Q: How can a binder cover an oily patch and also satisfy the polar histidines beside it? That is the problem posed by this site on the damage-inducible protein DinB, from unclassified Acidobacteriota.

The target sequence is: MTTEEAKLLCKIFVDTIQQETETTKKVMRAIPEDKKSYKPEAKSMSAHELAWHIATSEVWFLDSVLAGEFTMTEPPAAPPTISAIMSWYETNHRDRVNKVKALAADKLTKPVPLFGMMELPAVAYLNLLNLHSSHHRGQLSTYLRPMGSKVPAIYGGSADEPMQH

The starting minibinder is: MSPRQEFAKEIREVFNKHDVHSDVELEMFVWLAENLFKLNPDAPLEELEKAFKESRATLEKYLKKTKRPELKKALKEMLEVYDKYKKKLFG

Computed backbone of the complex, before any changes:
């Protein structure tokens, strides 16, 4: 991977992370506080747990890229409300995204092992962040109607929020 | 089902059995184990054995760090699966 490739990928993936953050916040905001313990089945995460999982996993990926290594750390205990999760997410995400934008090319191109089972240039894990968050946001979106909420438009229209012209 | 597929299945089953689904580090670990052992049947045995040893060491480090009882229990059970399959996978 060249310096130019790493910088281009960093820009593309960070721009995507920032755009996706607003979409993720739309879905989280749609979670009713009085229904946040909803889960579709006993082995599933609740909406509250899933919102926290998305927020903390994004921070974990960003911290790992900044550090140039994946270490086993534990996220803090979930805040008690969706509103508090969203405030934590906005604060902790913004600082790290700004630092990732400033990473030198030699840090972006550094091969970083993930648990001895994968090894990618550090910049490539920003793509995995986006894929992981998109997957779980889709999962969380499926909880909204059972909780009595509307599904927000994400990349176009939804049955609840048709695309505007 | 091959021994590689059985190993990956048992690792997933331990993850599913315990209340640890919100742990992104363990979630990613299980996903990687499935992709490497289940979905890549032609991987060179030497590369798989290296990954097996390194990933086992990763679980051991996590077990030493965590204070959550349910996470400790899941990690111990995953390490037992590793020990169960070492000979089946590598002789």
């Amino acid at each position: 991977m060249t310096t130019e490739e790493a910088k281009l990928l960093c820009k593309i993936f960070v721009d995507t992370i920032q755009q996706e953050t607003e979409t993720t916040k739309k879905v989280m905001r749609a979670i009713p506080e009085d229904k946040k313990s909803y889960k579709p089945e006993a082995k599933s995460m609740s909406a509250h747990e899933l919102a926290w999982h998305i927020a903390t996993s994004e921070v974990w990926f960003l911290d790992s890229v900044l550090a140039g290594e994946f270490t086993m750390t534990e996220p803090p205990a979930a805040p008690p409300t969706i509103s508090a999760i969203m405030s934590w997410y906005e604060t902790n995400h913004r600082d790290r995204v700004n630092k990732v934008k400033a990473l030198a090319a030699d840090k972006l191109t550094k091969p970083v092992p993930l648990f001895g089972m994968m090894e990618l240039p550090a910049v490539a894990y920003l793509n995995l962040l986006n894929l992981h968050s998109s997957h779980h946001r889709g999962q969380l979106s499926t909880y909204l109607r059972p909780m009595g909420s509307k599904v927000p438009a994400i990349y176009g229209g939804s049955a609840d929020e048709p695309m505007q012209h | 089902m091959s021994p590689r597929q059985e190993f990956a299945k048992e690792i997933r089953e331990v993850f599913n059995k315990h209340d640890v689904h919100s742990d992104v580090e363990l979630e990613m670990f299980v996903w990687l184990a499935e992709n490497l052992f289940k979905l890549n049947p032609d991987a060179p045995l030497e590369e798989l054995e290296k990954a097996f040893k390194e990933s086992r060491a990763t679980l051991e480090k996590y077990l030493k760090k965590t204070k959550r009882p349910e996470l400790k229990k899941a990690l111990k059970e995953m390490l037992e699966v590793y020990d169960k399959y070492k000979k089946k996978l590598f002789g």

A: The binder lays its second helix across the target's Trp60, Phe115 and Met117, while its Glu27 hydrogen-bonds to the target's His53, His132 and His136. All structures and binding effects here are model predictions, and experiments might show something different.

Q: Each candidate mutates the best binder so far, the parent. What comes of asparagine 16 to arginine, glutamate 25 to methionine, leucine 32 to phenylalanine and lysine 67 to arginine?

A: A predicted loss. Met25 gives up hydrogen bonds to the target's Trp60 and Thr73, Phe32 loses the target's Leu114 and Met118, and Arg16 brings positive charge near the target's Lys43. Any of these could contribute.

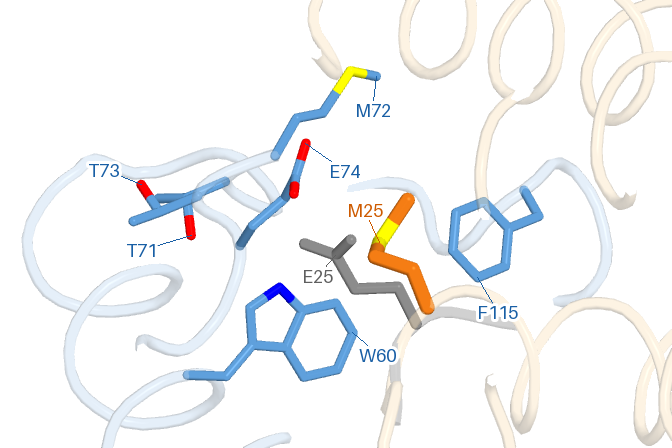
Glutamate 25 to methionine near the target's Trp60 and Phe115, with the old side chain gray, the new orange and target residues blue. Dashes in these pictures mark polar contacts in a single prediction; some don't hold up in repeat predictions, and the text doesn't count them.

Q: What about serine 22 to tyrosine, glutamate 25 to proline, methionine 28 to phenylalanine and arginine 68 to glutamate?

A: No real change is predicted, so the parent stays. Hydrogen bonds from positions 22 and 25 disappear, while Tyr22 meets the target's Pro75 and Phe28 trades the target's Leu128 for His132. These changes may cancel.

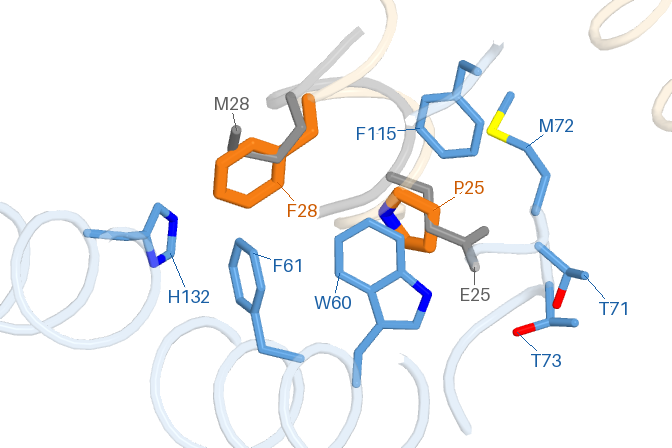
Glutamate 25 to proline and methionine 28 to phenylalanine, with the target's Trp60, Phe61 and His132.

Q: And glutamate 25 to phenylalanine with tryptophan 31 to phenylalanine?

A: This candidate is predicted to bind more tightly and becomes the parent. On the second helix, Phe25 replaces hydrogen bonds with a ring against the target's Trp60, Thr71, Met72 and Phe115, while Phe31 loses hold of the target's Met118. Burying the ring in oily surroundings plausibly helps, though neither mutation is tested alone.

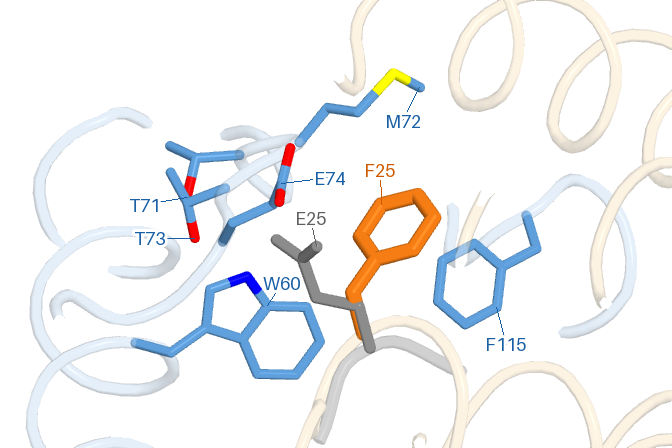
Glutamate 25 to phenylalanine among the target's Trp60, Thr71, Met72 and Phe115.

Q: How do alanine 33 to tyrosine and tyrosine 62 to isoleucine fare?

A: They bring a large predicted loss. On the third helix, Ile62 keeps the target's Met72 but no longer reaches Glu74. Tyr33 touches only the target's Met117, as alanine does, and Phe25 loses some packing, perhaps because the helices shift.

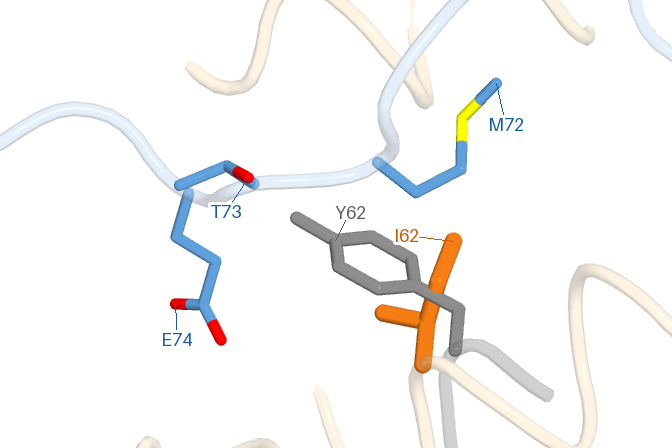
Tyrosine 62 to isoleucine beside the target's Met72 and Glu74.

Q: What follows from valine 14 to threonine, serine 22 to aspartate, aspartate 23 to serine and leucine 32 to alanine?

A: The set is computed to be favorable and is carried forward as the new parent. Ala32 still meets the target's Leu114, Met117 and Met118, though not Phe115. Phe31 now reaches the target's Met118, Tyr62 hydrogen-bonds to the target's Glu74, and Asp19 no longer sits near the target's like-charged Glu49, although Phe25 leaves the target's Trp60. A smaller residue 32 may let the helix settle better, but the credit cannot be divided.

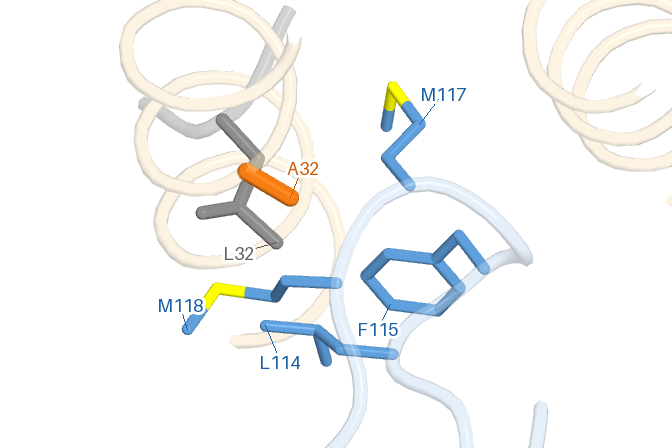
Leucine 32 to alanine facing the target's Leu114, Phe115, Met117 and Met118.

Q: Suppose we take phenylalanine 25 to tyrosine and phenylalanine 29 to tyrosine?

A: That is expected to hurt. Both rings keep their partners, and Tyr25 adds the target's Trp60 and Thr71, but Tyr62 loses its hydrogen bond. Neither new hydroxyl finds a bonding partner on the target, so burying them may be costly.

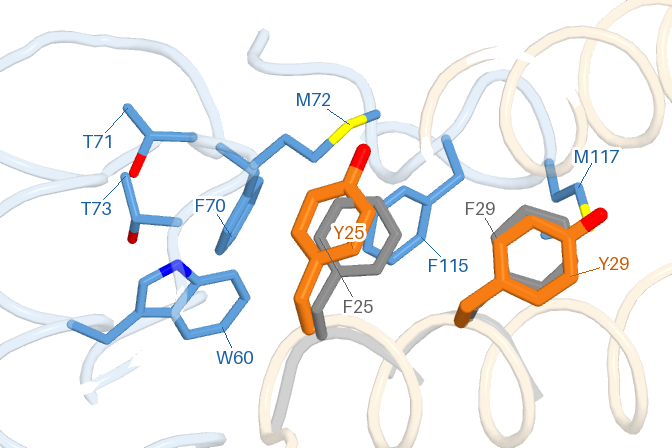
Phenylalanines 25 and 29 to tyrosine near the target's Trp60, Met72, Phe115 and Met117.

Q: What about asparagine 16 to tyrosine with phenylalanine 29 to tryptophan?

A: The candidate is predicted to bind much more weakly. Position 16 still only grazes the target's Lys43, and Trp29 keeps the target's Phe115 and Met117. The contacts do not explain the drop, though the larger ring may fit poorly.

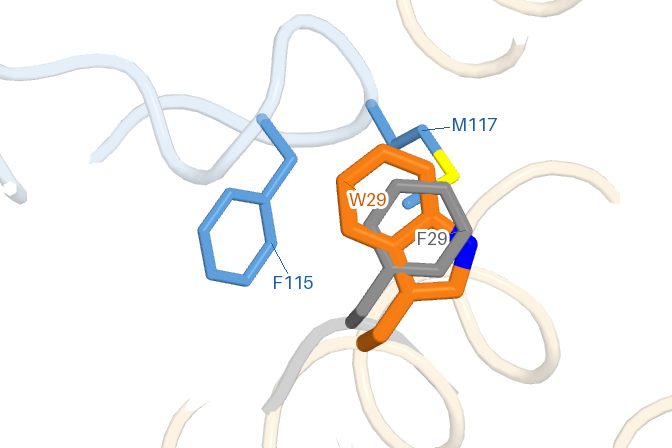
Phenylalanine 29 to tryptophan beside the target's Phe115 and Met117.

Q: And glutamate 27 to leucine, phenylalanine 29 to tyrosine, phenylalanine 31 to isoleucine and lysine 61 to arginine?

A: Together they are computed to be strongly unfavorable. Leu27 cannot hydrogen-bond to the target's histidines, and Ile31 loses the target's Met118 and Leu128, while positions 29 and 61 keep their partners. Leaving the histidines unpaired is a likely cost.

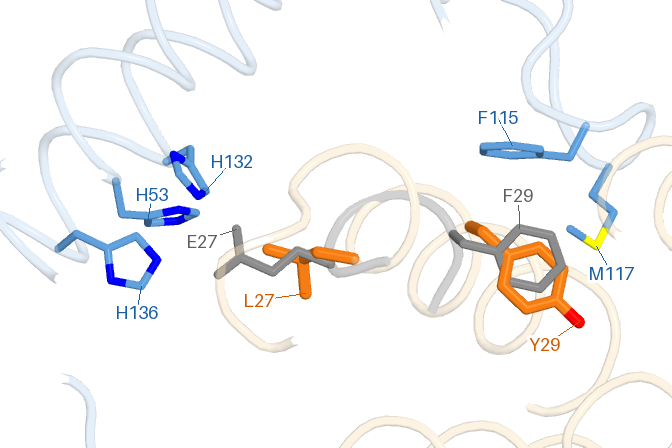
Phenylalanine 29 to tyrosine and glutamate 27 to leucine, with the target's Phe115, Met117, His53, His132 and His136.

Q: What happens with serine 23 to proline and asparagine 40 to glutamine, both in loops?

A: Weaker binding is predicted. Neither new residue steadily touches the target, yet Met28 loses the target's Phe115 and Leu128, and His21 swaps its hydrogen bond from the target's Lys43 to His53. Proline's rigid backbone may reshape the approach to the second helix.

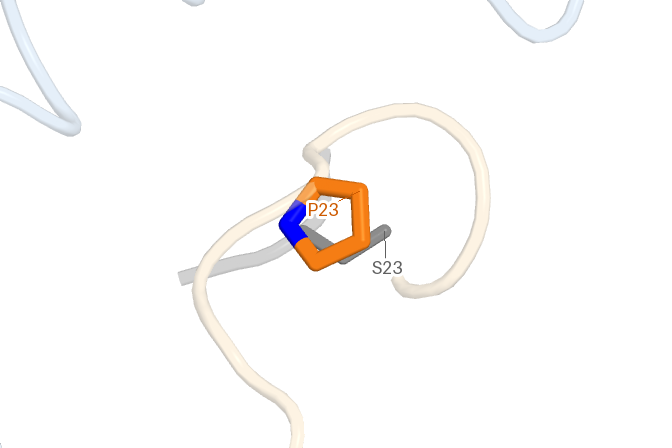
Serine 23 to proline, with no target residue close enough to be drawn.

Q: How about histidine 18 to tyrosine and histidine 21 to glutamine?

A: The pair is computed to be roughly neutral and is not kept. Position 18 has no lasting target contact either way. Gln21 stays against the target's Met45 but drops the hydrogen bond to the Lys43 backbone, suggesting that this bond is dispensable.

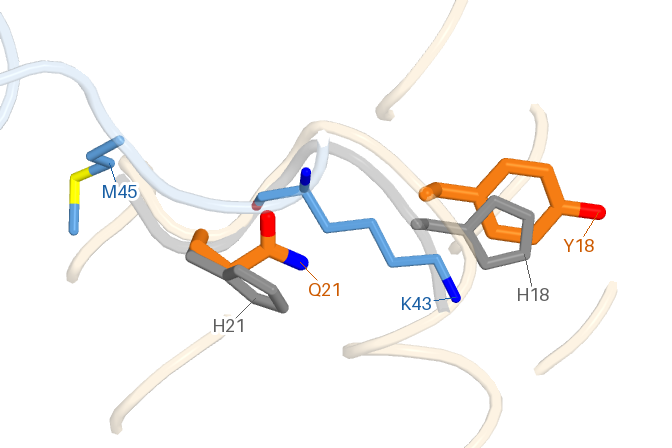
Histidine 21 to glutamine and histidine 18 to tyrosine, with the target's Lys43 and Met45.

Q: Now consider histidine 21 to methionine, serine 23 to proline, valine 24 to lysine and serine 55 to isoleucine.

A: The predicted loss is large, and the binder can no longer be placed reliably, so its new contacts are unknown. The parent's Val24 nestles against the target's Ser57 and Trp60, where a long, charged lysine might not fit, but that is conjecture.

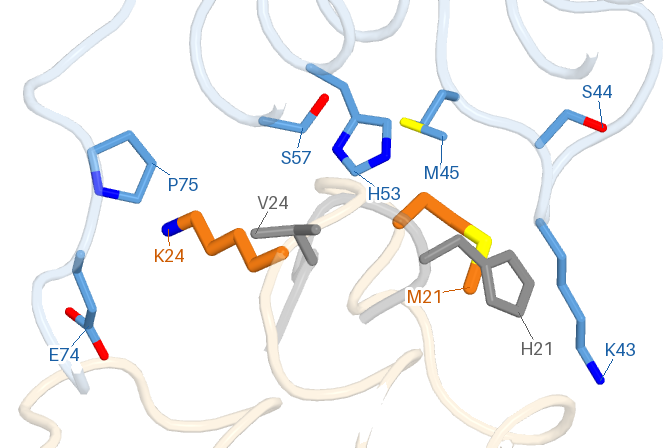
Valine 24 to lysine and histidine 21 to methionine, laid onto the parent's pose near the target's Lys43, Met45, His53 and Ser57.

Q: What of phenylalanine 31 to methionine, alanine 51 to valine, glutamate 54 to arginine and tyrosine 62 to glycine?

A: These are expected to hurt. Arg54 gains a hydrogen bond to the target's Gly116 backbone, and Val51 meets the target's Met117. However, Met31 loses the target's Met118 and Leu128, and Gly62 loses the target's Glu74. Removing both rings probably outweighs the additions, and glycine may also loosen the third helix.

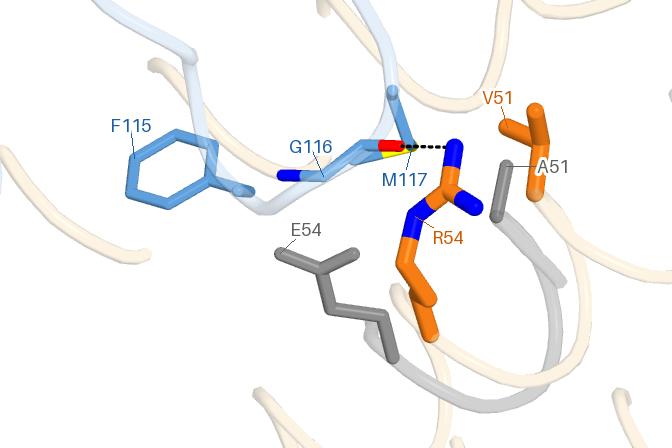
Glutamate 54 to arginine and alanine 51 to valine beside the target's Phe115, Gly116 and Met117.

Q: And aspartate 22 to glutamate, valine 24 to threonine, leucine 36 to threonine and lysine 61 to alanine?

A: Predicted binding is about level, so the parent stands. Each position keeps its partners, and Thr36 adds a hydrogen bond to the target's Met118 backbone, while His21 loses its own. Threonine resembles valine in shape, and residue 22 bonds through its backbone, which may explain the tolerance.

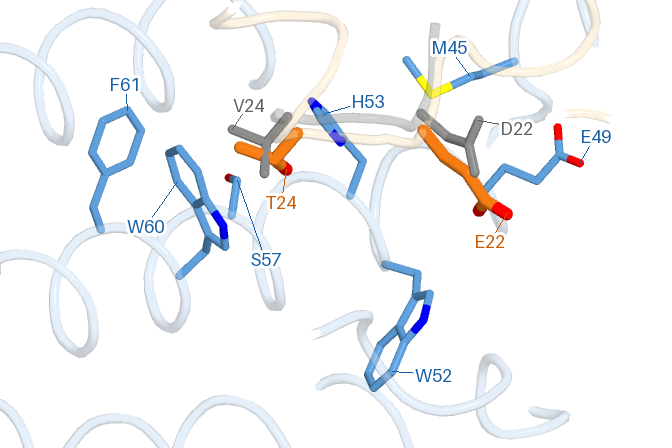
Valine 24 to threonine and aspartate 22 to glutamate near the target's His53, Ser57 and Trp60.

Q: What do alanine 33 to glycine and lysine 61 to arginine do?

A: They are expected to make little difference and are not retained. Gly33 merely brushes the target's Met117, which Ala51 now contacts, and Arg61 lies against the target's Met72 just as lysine does.

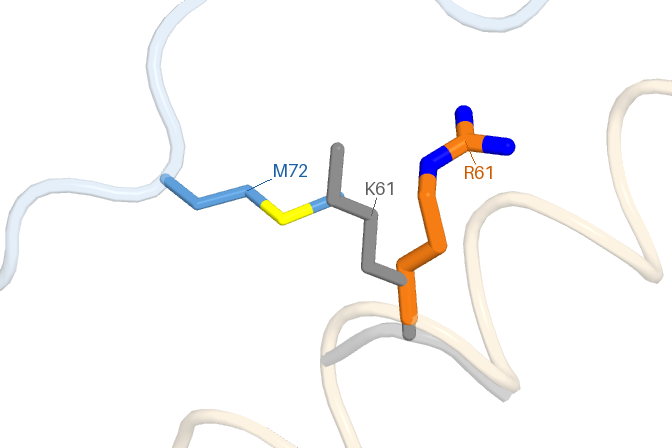
Lysine 61 to arginine beside the target's Met72.

Q: How about phenylalanine 25 to leucine with glutamate 27 to glutamine?

A: The combination is computed to be unfavorable. Gln27 keeps the histidine hydrogen bonds, and Leu25 touches the target's Trp60, Met72 and Phe115, though Met28 loses the target's Phe115. A neutral amide may bond less strongly than a carboxylate, or leucine may fill the space less well.

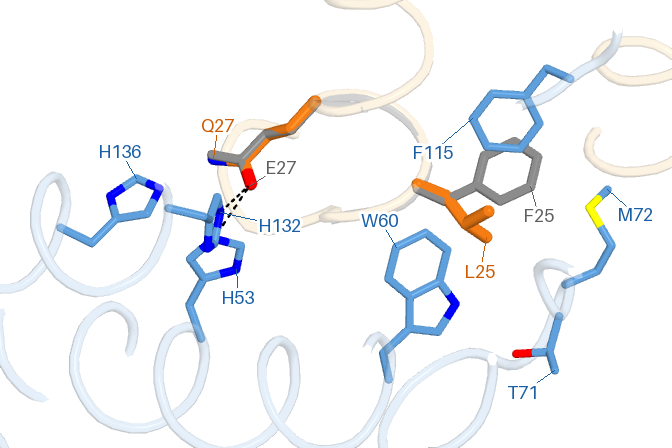
Phenylalanine 25 to leucine and glutamate 27 to glutamine, with the target's Met72, Phe115, His53, His132 and His136.

Q: Which design is best overall?

A: The fifth candidate, which carries Thr14, Asp22, Ser23, Phe25, Phe31 and Ala32. It is predicted to bind far more tightly than the start, with a confidently modelled interface.

Its sequence is: MSPRQEFAKEIRETFNKHDVHDSVFLEMFVFAAENLFKLNPDAPLEELEKAFKESRATLEKYLKKTKRPELKKALKEMLEVYDKYKKKLFG

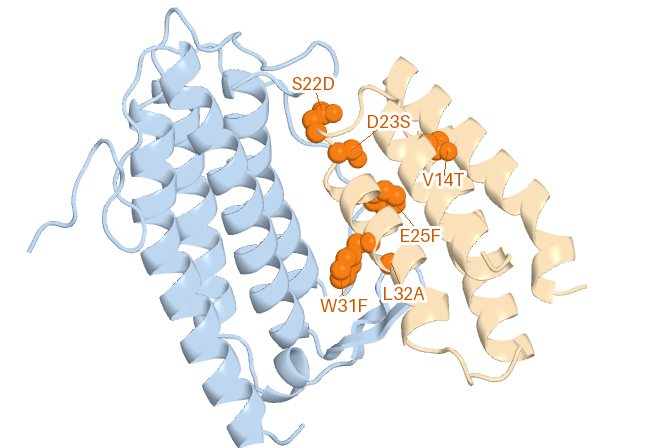
The final complex, with the target pale blue, the binder pale orange and side chains that differ from the start as orange spheres.

Q: What does this target want from a binder?

A: The predictions favor a mostly oily second helix with a polar anchor, Glu27, facing the target's histidines. Phe25 and Phe29 flank the target's Phe115, Met28 covers the target's Trp60 and Phe61, and Phe31 meets the target's Met118 and Leu128. Compact residues suit positions 24, 32 and 33, and Tyr62 offers the target's Glu74 both packing and a hydrogen bond.

Since the mutations come in groups, the cautions are inferences. The predictions argue against tyrosine or tryptophan at 29, bulky rings at 32 or 33, proline at 23 and lysine at 24, and against giving up the carboxylate at 27 or the rings at 31 and 62.